Student: What is the target?

Tutor: It is an alphaproteobacterial protein of the polyketide cyclase / dehydrase and lipid transport family, or possibly one domain of it.

Student: The target's sequence is MQFSAQEDIEVPIDTVFAMVGDFERFERMALRRGIDVRRISGAAVPQVGTTWETEFKLRGKPRQITVVITECDRPSLMRFQASSKGMNGDTVIEFLALSQRRTRLSIETALGAKTLPARLLLQSLKLGQSRFRRQFQTRLSEFARELEERHLHGT

The starting nanobody is QVQLVESGGGLVQPGGSLRLSCAASGSLDLIISVGWYRQAPGEQRESVASMFLGGFIDYADSVKGRFTISRDNAKNTVALQMNSLKPEDTAVYYCHAVKIESLSIKDYWGQGTQVTVSS

Computed backbone of the complex, before any changes:
Amino acid sequence: MQFSAQEDIEVPIDTVFAMVGDFERFERMALRRGIDVRRISGAAVPQVGTTWETEFKLRGKPRQITVVITECDRPSLMRFQASSKGMNGDTVIEFLALSQRRTRLSIETALGAKTLPARLLLQSLKLGQSRFRRQFQTRLSEFARELEERHLHGT
Amino acid sequence: QVQLVESGGGLVQPGGSLRLSCAASGSLDLIISVGWYRQAPGEQRESVASMFLGGFIDYADSVKGRFTISRDNAKNTVALQMNSLKPEDTAVYYCHAVKIESLSIKDYWGQGTQVTVSS
């Protein structure tokens, strides 16, 4: 299953890249949502090999996911691969300077299933794909506006 | 937010039948599976029957041919018809749903309803 979204952000590309690469901020947000996330390797700045381990419950069982940065080409690209026993994911984040003050952020994700239960869940999500894509686009738009606000206020 | 409320449990003799019902309310958008789990005393909670979006159904091997899951979309209910009940079917039965919300995949559980199969 593959899905994508893009947003134009009134923020310079280097600033957008830095804000997206502020992984400590994202780690705090995940922990507040009850997602057990731990960075097990990597520096404060985005780089290939940065690795997280996460755990959450689904269908009454604990699920573990490992996420790794597999490509990082500053300021234009970050790529993440996620793996678990039942599923894998590949996410590419691309940054394109539209001007000195405007950046296009594009996110593309591909999900794959390794087990029969995971395939059934993925097939169900595929049938609901239009509603899921709407959720994805809405969340990206909210993030883009948040980045613009933080940029205007120097945060 | 999804709320699930079970009904229909009780005491029945071996070989008997029961029909469980689960009423769903709240935000029901992008529920990708609904179903039933059970937990016997001292045991782990286990899947009994699941219905996925698009109508695919998965049953535990121990209940195939005896239990039937069905859905009434107009009433937002899911039912489990349990026939030829055995003492080993004794458990608390939980309604369960998987929902995608805010890009998160989440479980929702009912309070459970007791089913006891005993002579």
């Amino acid at each position: 299953m593959q899905f994508s979204a893009q947003e134009d952000i009134e923020v310079p590309i280097d600033t957008v890249f830095a804000m997206v690469g502020d992984f400590e901020r994202f780690e705090r947000m995940a922990l507040r949502r009850g997602i057990d996330v731990r960075r097990i390797s990597g520096a404060a700045v985005p780089q290939v090999g940065t690795t997280w381990e996460t755990e959450f419950k689904l269908r009454g069982k604990p699920r573990q996911i490992t996420v790794v940065i597999t490509e990082c080409d500053r300021p234009s690209l970050m790529r993440f691969q996620a793996s678990s026993k039942g599923m894998n994911g590949d996410t590419v984040i691309e940054f394109l300077a539209l001007s000195q003050r405007r950046t296009r952020l594009s996110i593309e994700t591909a999900l794959g299933a390794k087990t029969l239960p995971a395939r059934l869940l993925l097939q169900s999500l595929k049938l609901g794909q239009s509603r899921f894509r709407r959720q994805f686009q809405t969340r990206l738009s909210e993030f883009a506006r948040e980045l613009e606000e933080r940029h205007l206020h120097g945060t | 937010q999804v709320q699930l409320v079970e009904s229909g449990g009780g005491l029945v003799q071996p070989g008997g039948s029961l029909r469980l019902s689960c009423a769903a309310s709240g935000s029901l958008d992008l529920i990708i599976s609904v179903g039933w789990y059970r937990q016997a005393p001292g045991e782990q909670r286990e899947s009994v029957a699941s219905m996925f979006l698009g109508g695919f159904i998965d049953y535990a091997d121990s209940v195939k041919g005896r239990f039937t899951i069905s859905r009434d979309n107009a009433k937002n209910t899911v039912a489990l018809q349990m026939n030829s009940l055995k003492p080993e079917d004794t458990a608390v039965y939980y309604c369960h749903a998987v929902k995608i919300e805010s890009l998160s995949i989440k479980d929702y559980w009912g309070q459970g309803t007791q089913v006891t199969v005993s002579s």

Where do they meet?

Tutor: Mainly along the target's helical stretch from P117 to R139, the strand and loop around L58 and R59, and a patch at R33 and I35. Numbering is sequential along each chain, with no antibody scheme. All structures and binding effects here are computed predictions, not measurements.

Student: Each round alters the nanobody and is compared with the reference, the best design so far. First come F52L and V98Q. F52 rests on target L120 and L121, and V98 on target R59.

Tutor: The pair is expected to reduce affinity sharply. No reliable pose emerges, and either substitution could be responsible.

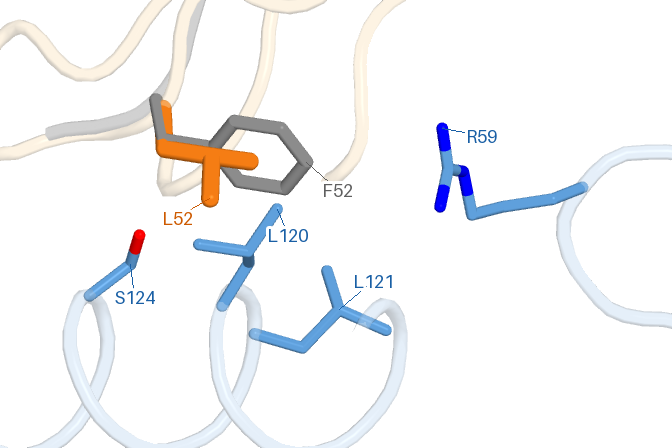
F52L overlaid on the reference pose near target L120 and L121, with the old side chain gray, the new one orange and target residues blue. Each close-up shows one of several predicted models, with close polar atoms joined by dashes; the description keeps to bonds found in a majority of the models.

Student: What about L30I and F56L? L30 lies against target G128, R131 and F132, and the nanobody's F56 against target L120.

Tutor: This scores far below the reference, with no dependable pose. Both stay hydrophobic, so shape may matter.

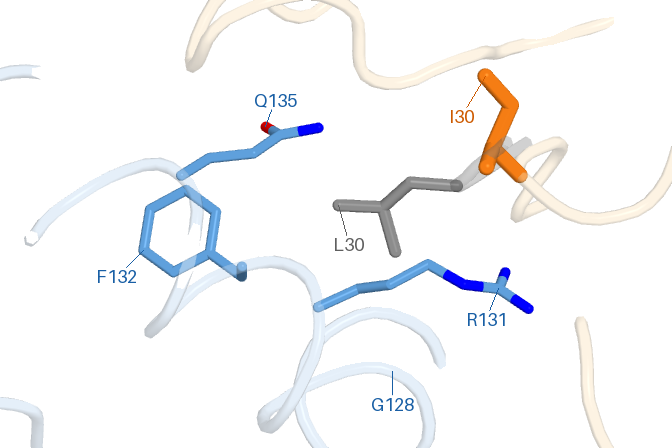
L30I beside target G128, R131 and F132.

Student: And D29K with E101M? D29 forms a salt bridge with target R131, while E101 grazes target Q135.

Tutor: They are predicted to destabilize the complex greatly, leaving its arrangement uncertain. Lysine might repel R131, but its effect isn't isolated.

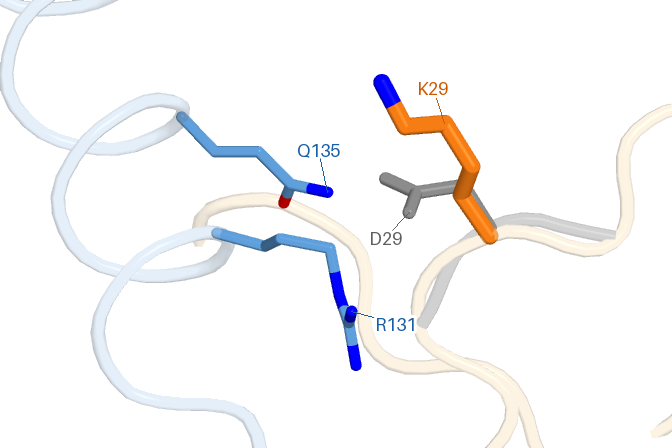
D29K overlaid on the reference pose near target R131 and Q135.

Student: Next are S50E, F52K and S102T. S50 hydrogen-bonds to target R59, F52 covers the two target leucines, and S102 brushes target Q135.

Tutor: The variant is expected to be a much weaker binder and has no convincing pose. A charge against those leucines is one possible cause.

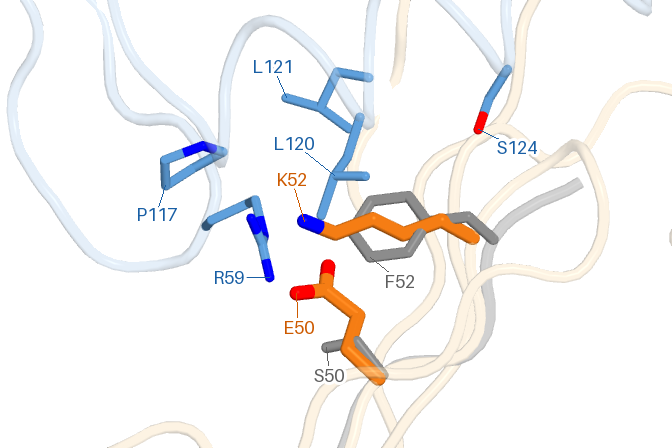
F52K and S50E overlaid on the reference pose near target R59, L120 and L121.

Student: How does F52Y fare alone, at that same leucine contact?

Tutor: It scores far below the reference, without a trustworthy pose. This design seems sensitive to a single added hydroxyl, though the contacts don't show why.

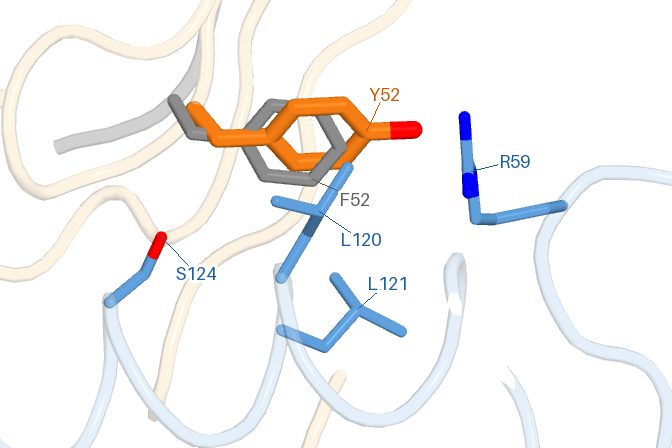
F52Y overlaid on the reference pose near target L120 and L121.

Student: What of L53I and I105E? L53 touches target S124 and L127, with a backbone hydrogen bond to S124. I105 leans on target L58.

Tutor: A large loss of affinity is expected, and the pose is unresolved. Glutamate may suit a leucine neighbour poorly, or isoleucine's branching may disturb the fit at 53.

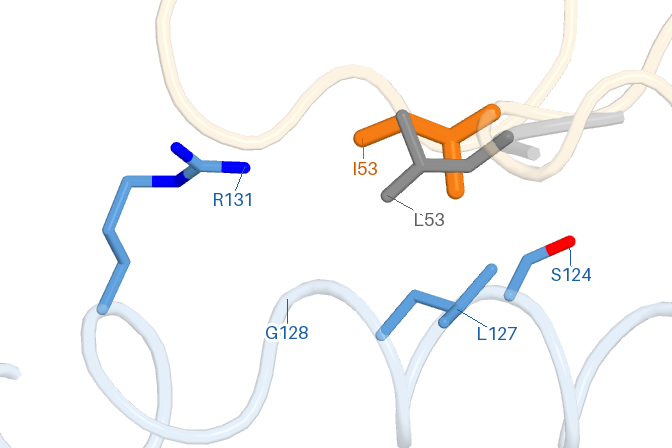
L53I overlaid on the reference pose near target S124 and L127.

Student: Suppose S50D, F52Y and F56M come together, at the contacts with target R59, L120 and L121?

Tutor: That scores below the reference, again with no reliable pose. The drop is smaller than for F52Y alone, for reasons that remain unclear.

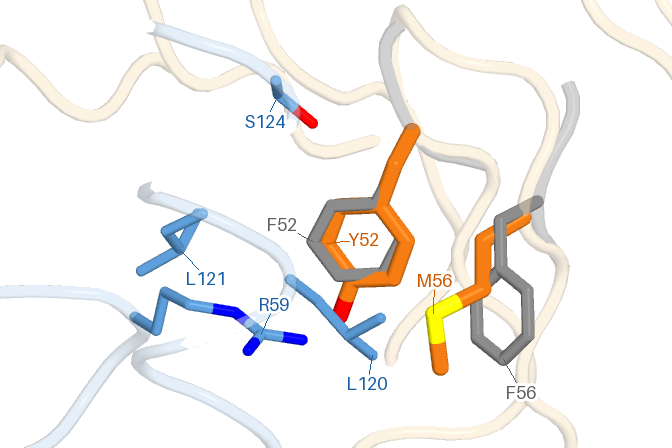
F52Y and F56M overlaid on the reference pose near target L120 and L121.

Student: And D58E with S102D? The nanobody's D58 has no lasting target contact, and S102 only skims target Q135.

Tutor: These are expected to enhance affinity, and both enter the reference. D102 forms a salt bridge with target R139, while E58 just reaches target R59. Pairing acids with arginines probably helps, though neither is tested alone.

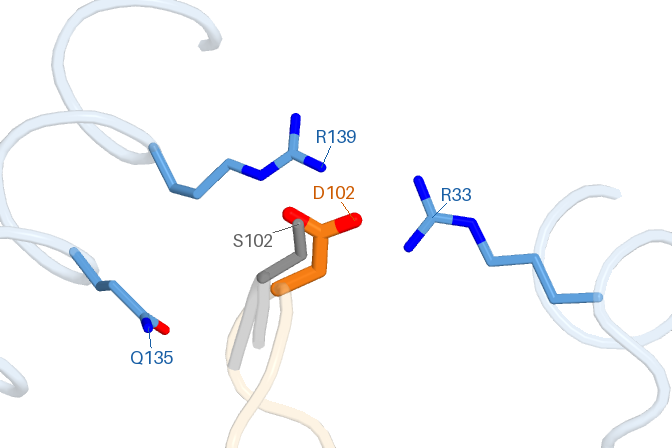
S102D beside target R33, Q135 and R139.

Student: What about D107Y? D107 touches target L58 and hydrogen-bonds to the backbone of target R59.

Tutor: It is predicted to destabilize the complex severely, and no clear pose remains. A bulky ring probably cannot reproduce aspartate's short-reach bond to that backbone.

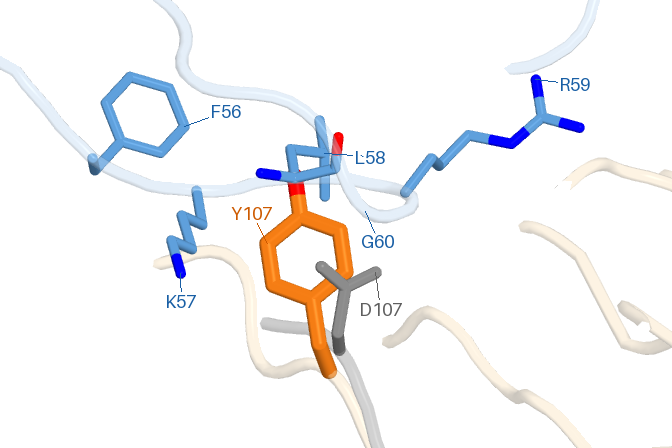
D107Y overlaid on the reference pose near target L58 and R59.

Student: Now L53I is paired with F56L. The old residues touch target S124 and L127, and target L120, respectively.

Tutor: This scores far below the reference, with an uncertain pose. Each has appeared in another poor pair, but never alone, so the blame stays unassigned.

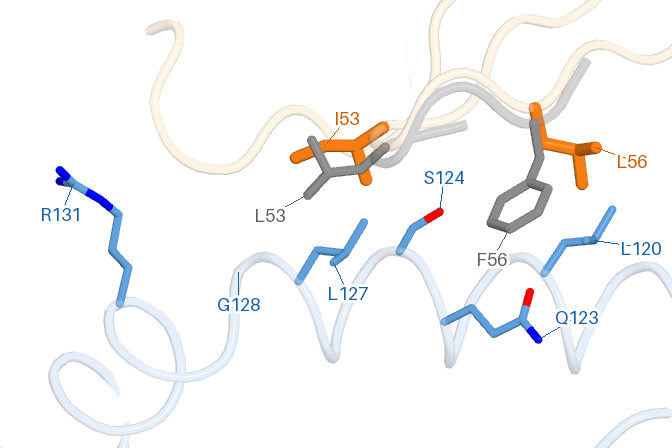
L53I and F56L beside target L120, S124 and L127.

Student: And I32L? I32 sits against target L121 and S124, its backbone hydrogen-bonded to S124.

Tutor: The result is expected to be a much stronger binder and becomes the reference. L32 keeps those contacts and adds target L125, while the nanobody's V98 gains target L121. Leucine branches farther from the backbone, which probably fits this hydrophobic helix face better.

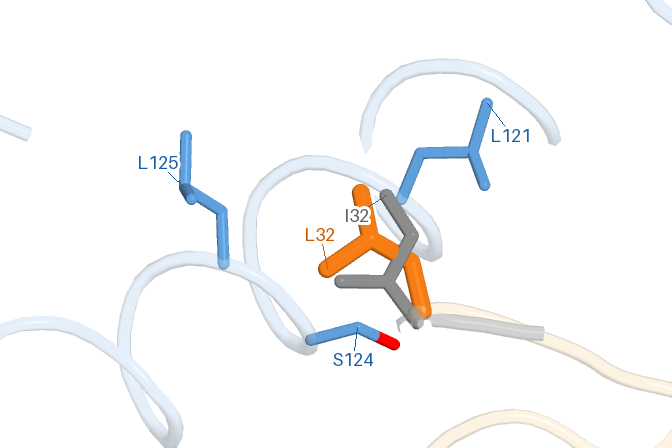
I32L beside target L121, S124 and L125.

Student: What follows from F52L and I100Y? F52 covers target L120 and L121, and I100 meets target F132.

Tutor: Affinity is expected to fall steeply, with no credible pose. Losing the ring at 52 or crowding F132 could each explain it.

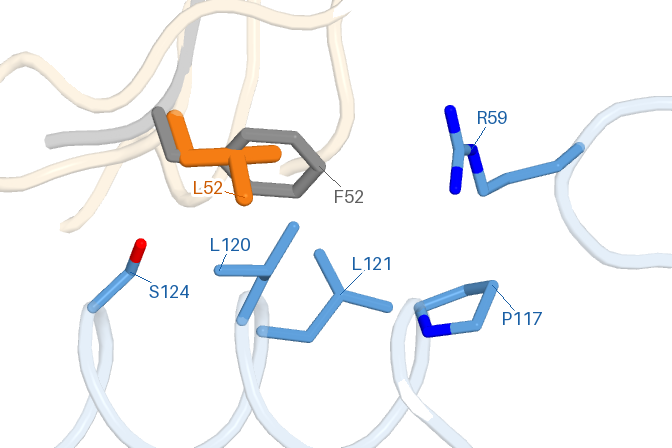
F52L overlaid on the reference pose near target L120 and L121.

Student: How about S50W and L53S, where S50 bonds to target R59 and L53 lies on target S124 and L127?

Tutor: They are predicted to destabilize the complex markedly, and its geometry is left in doubt. Tryptophan may crowd R59, while serine offers L127 little hydrophobic surface.

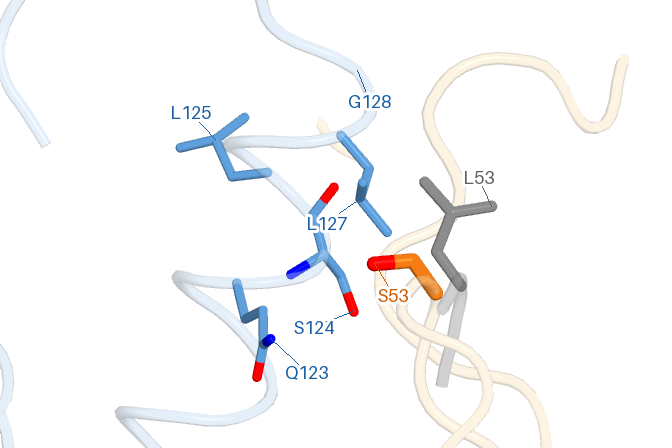
L53S overlaid on the reference pose near target S124 and L127.

Student: Then come S33L, F56V and S104L. The nanobody's S33 grazes target L121, its F56 touches target L120, and S104 has no consistent partner.

Tutor: This scores above the reference, and all three carry forward. L33 lies along target R59, V56 retains L120, and L104 reaches target R33 and I35. The nanobody's V98 trades R59 and L121 for target L58, and its Y37 bonds to R59's backbone instead. Added hydrophobic contact may explain the gain, but the credit can't be divided.

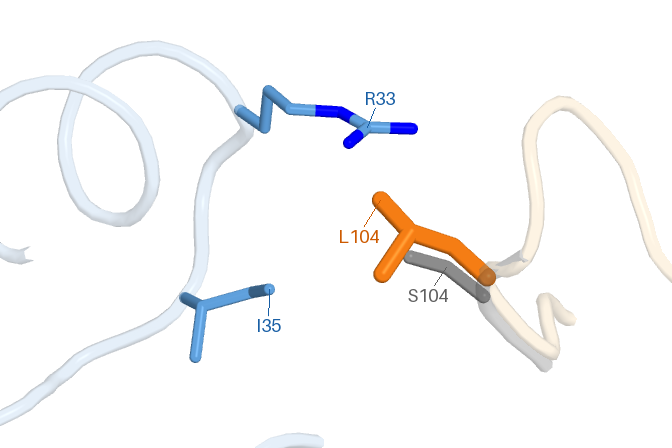
S104L beside target R33 and I35.

Student: What about F52W and L103D? F52 has its leucine partners. L103 nestles among target F132, Q135, F136 and R139, with a backbone bond to Q135.

Tutor: A much weaker binder is expected, with no settled pose. Despite the nearby arginine, aspartate probably suits that aromatic patch badly. The larger ring at 52 may contribute too.

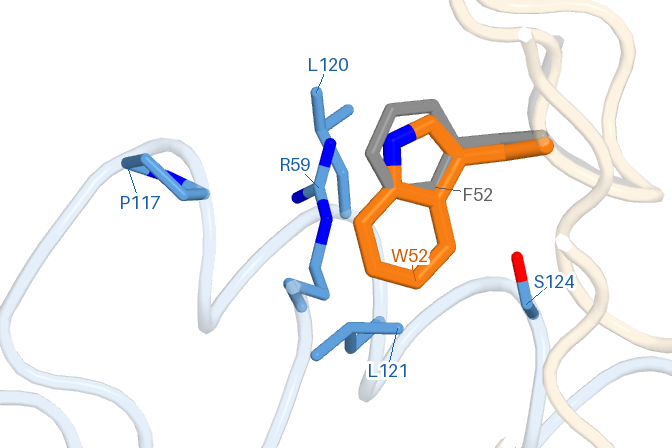
F52W overlaid on the reference pose near target L120 and L121.

Student: And D29Q with L104W? D29 pairs with target R131, and L104 rests on target R33 and I35.

Tutor: Predicted affinity is about unchanged, so the reference stays. Q29 touches R131 without a salt bridge, and W104 keeps both partners. Either both positions are tolerant or the effects cancel.

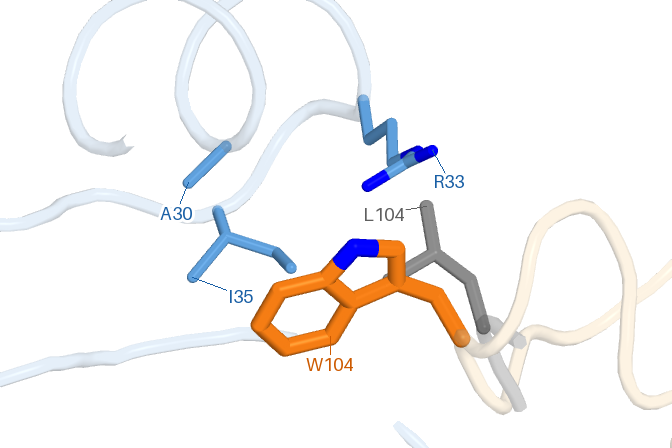
L104W beside target R33 and I35.

Student: What happens with F52A and I105L, at the contacts with target L120 and L121 and with target L58?

Tutor: They are expected to reduce affinity. L105 keeps L58, but A52 merely grazes target S124. The nanobody's S50 and E58 also lose their hydrogen bond and salt bridge to target R59. Removing the ring probably uncovers the leucines and loosens neighbouring contacts.

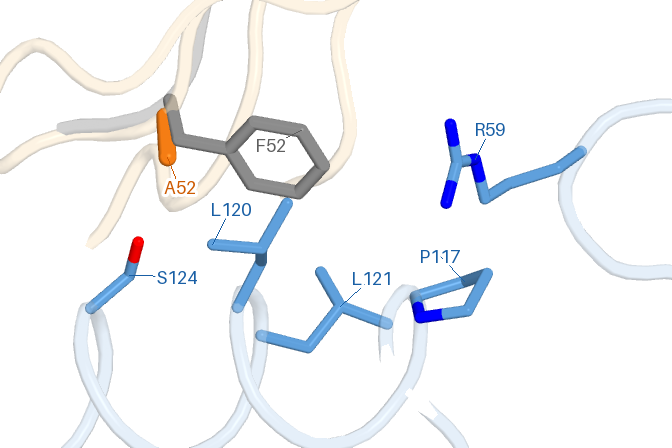
F52A beside target R59, L120, L121 and S124.

Student: And F52Y with L104I? F52 touches target L120 and L121, and L104 target R33 and I35.

Tutor: This scores about level with the reference, which is kept. Both positions retain their partners, and Y52 adds a hydrogen bond to target R59. However, the nanobody's D29 loses target R131 and its L33 loses R59. Given tyrosine's earlier result, its effect apparently depends on the surrounding residues.

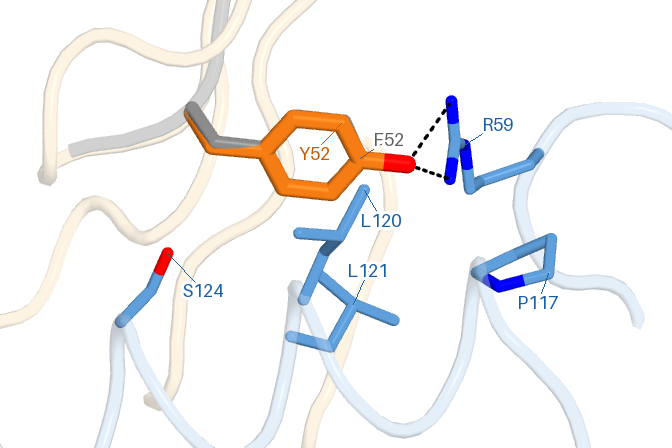
F52Y beside target R59, L120 and L121.

Student: Which design is best overall?

Tutor: The one carrying I32L, S33L, F56V, D58E, S102D and S104L. It scores far above the start, with a confidently predicted interface.

Its sequence is QVQLVESGGGLVQPGGSLRLSCAASGSLDLILLVGWYRQAPGEQRESVASMFLGGVIEYADSVKGRFTISRDNAKNTVALQMNSLKPEDTAVYYCHAVKIEDLLIKDYWGQGTQVTVSS

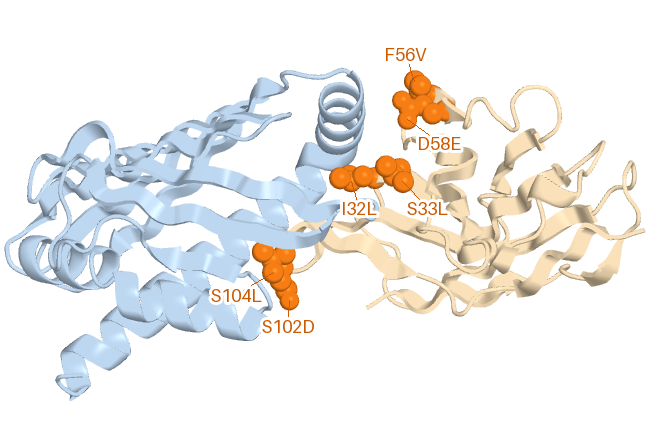
The final complex, with the target pale blue, the nanobody pale orange and substituted side chains as orange spheres.

Student: So what does this target want from a binder?

Tutor: The predictions favor hydrophobic side chains along its helical stretch. Leucine at nanobody position 32, against target L121 and L125, is the clearest gain. The best design also keeps F52 over target L120 and L121, L53 by target L127, and L30, I100 and L103 around target F132. Position 56 can be as small as valine, and 104 accepts several hydrophobic shapes.

Around that core, they favor acids near the target's arginines: D102 at R139, E58 at R59 and, less critically, D29 at R131. Small polar S50 and D107 bond to R59 and its backbone.

The predictions argue against a bulky ring at 107 and against tyrosine at 52 in the starting design. Shrinking 52, altering 53 or putting charges on the hydrophobic contacts also looks unfavorable, though that evidence comes only from combined substitutions.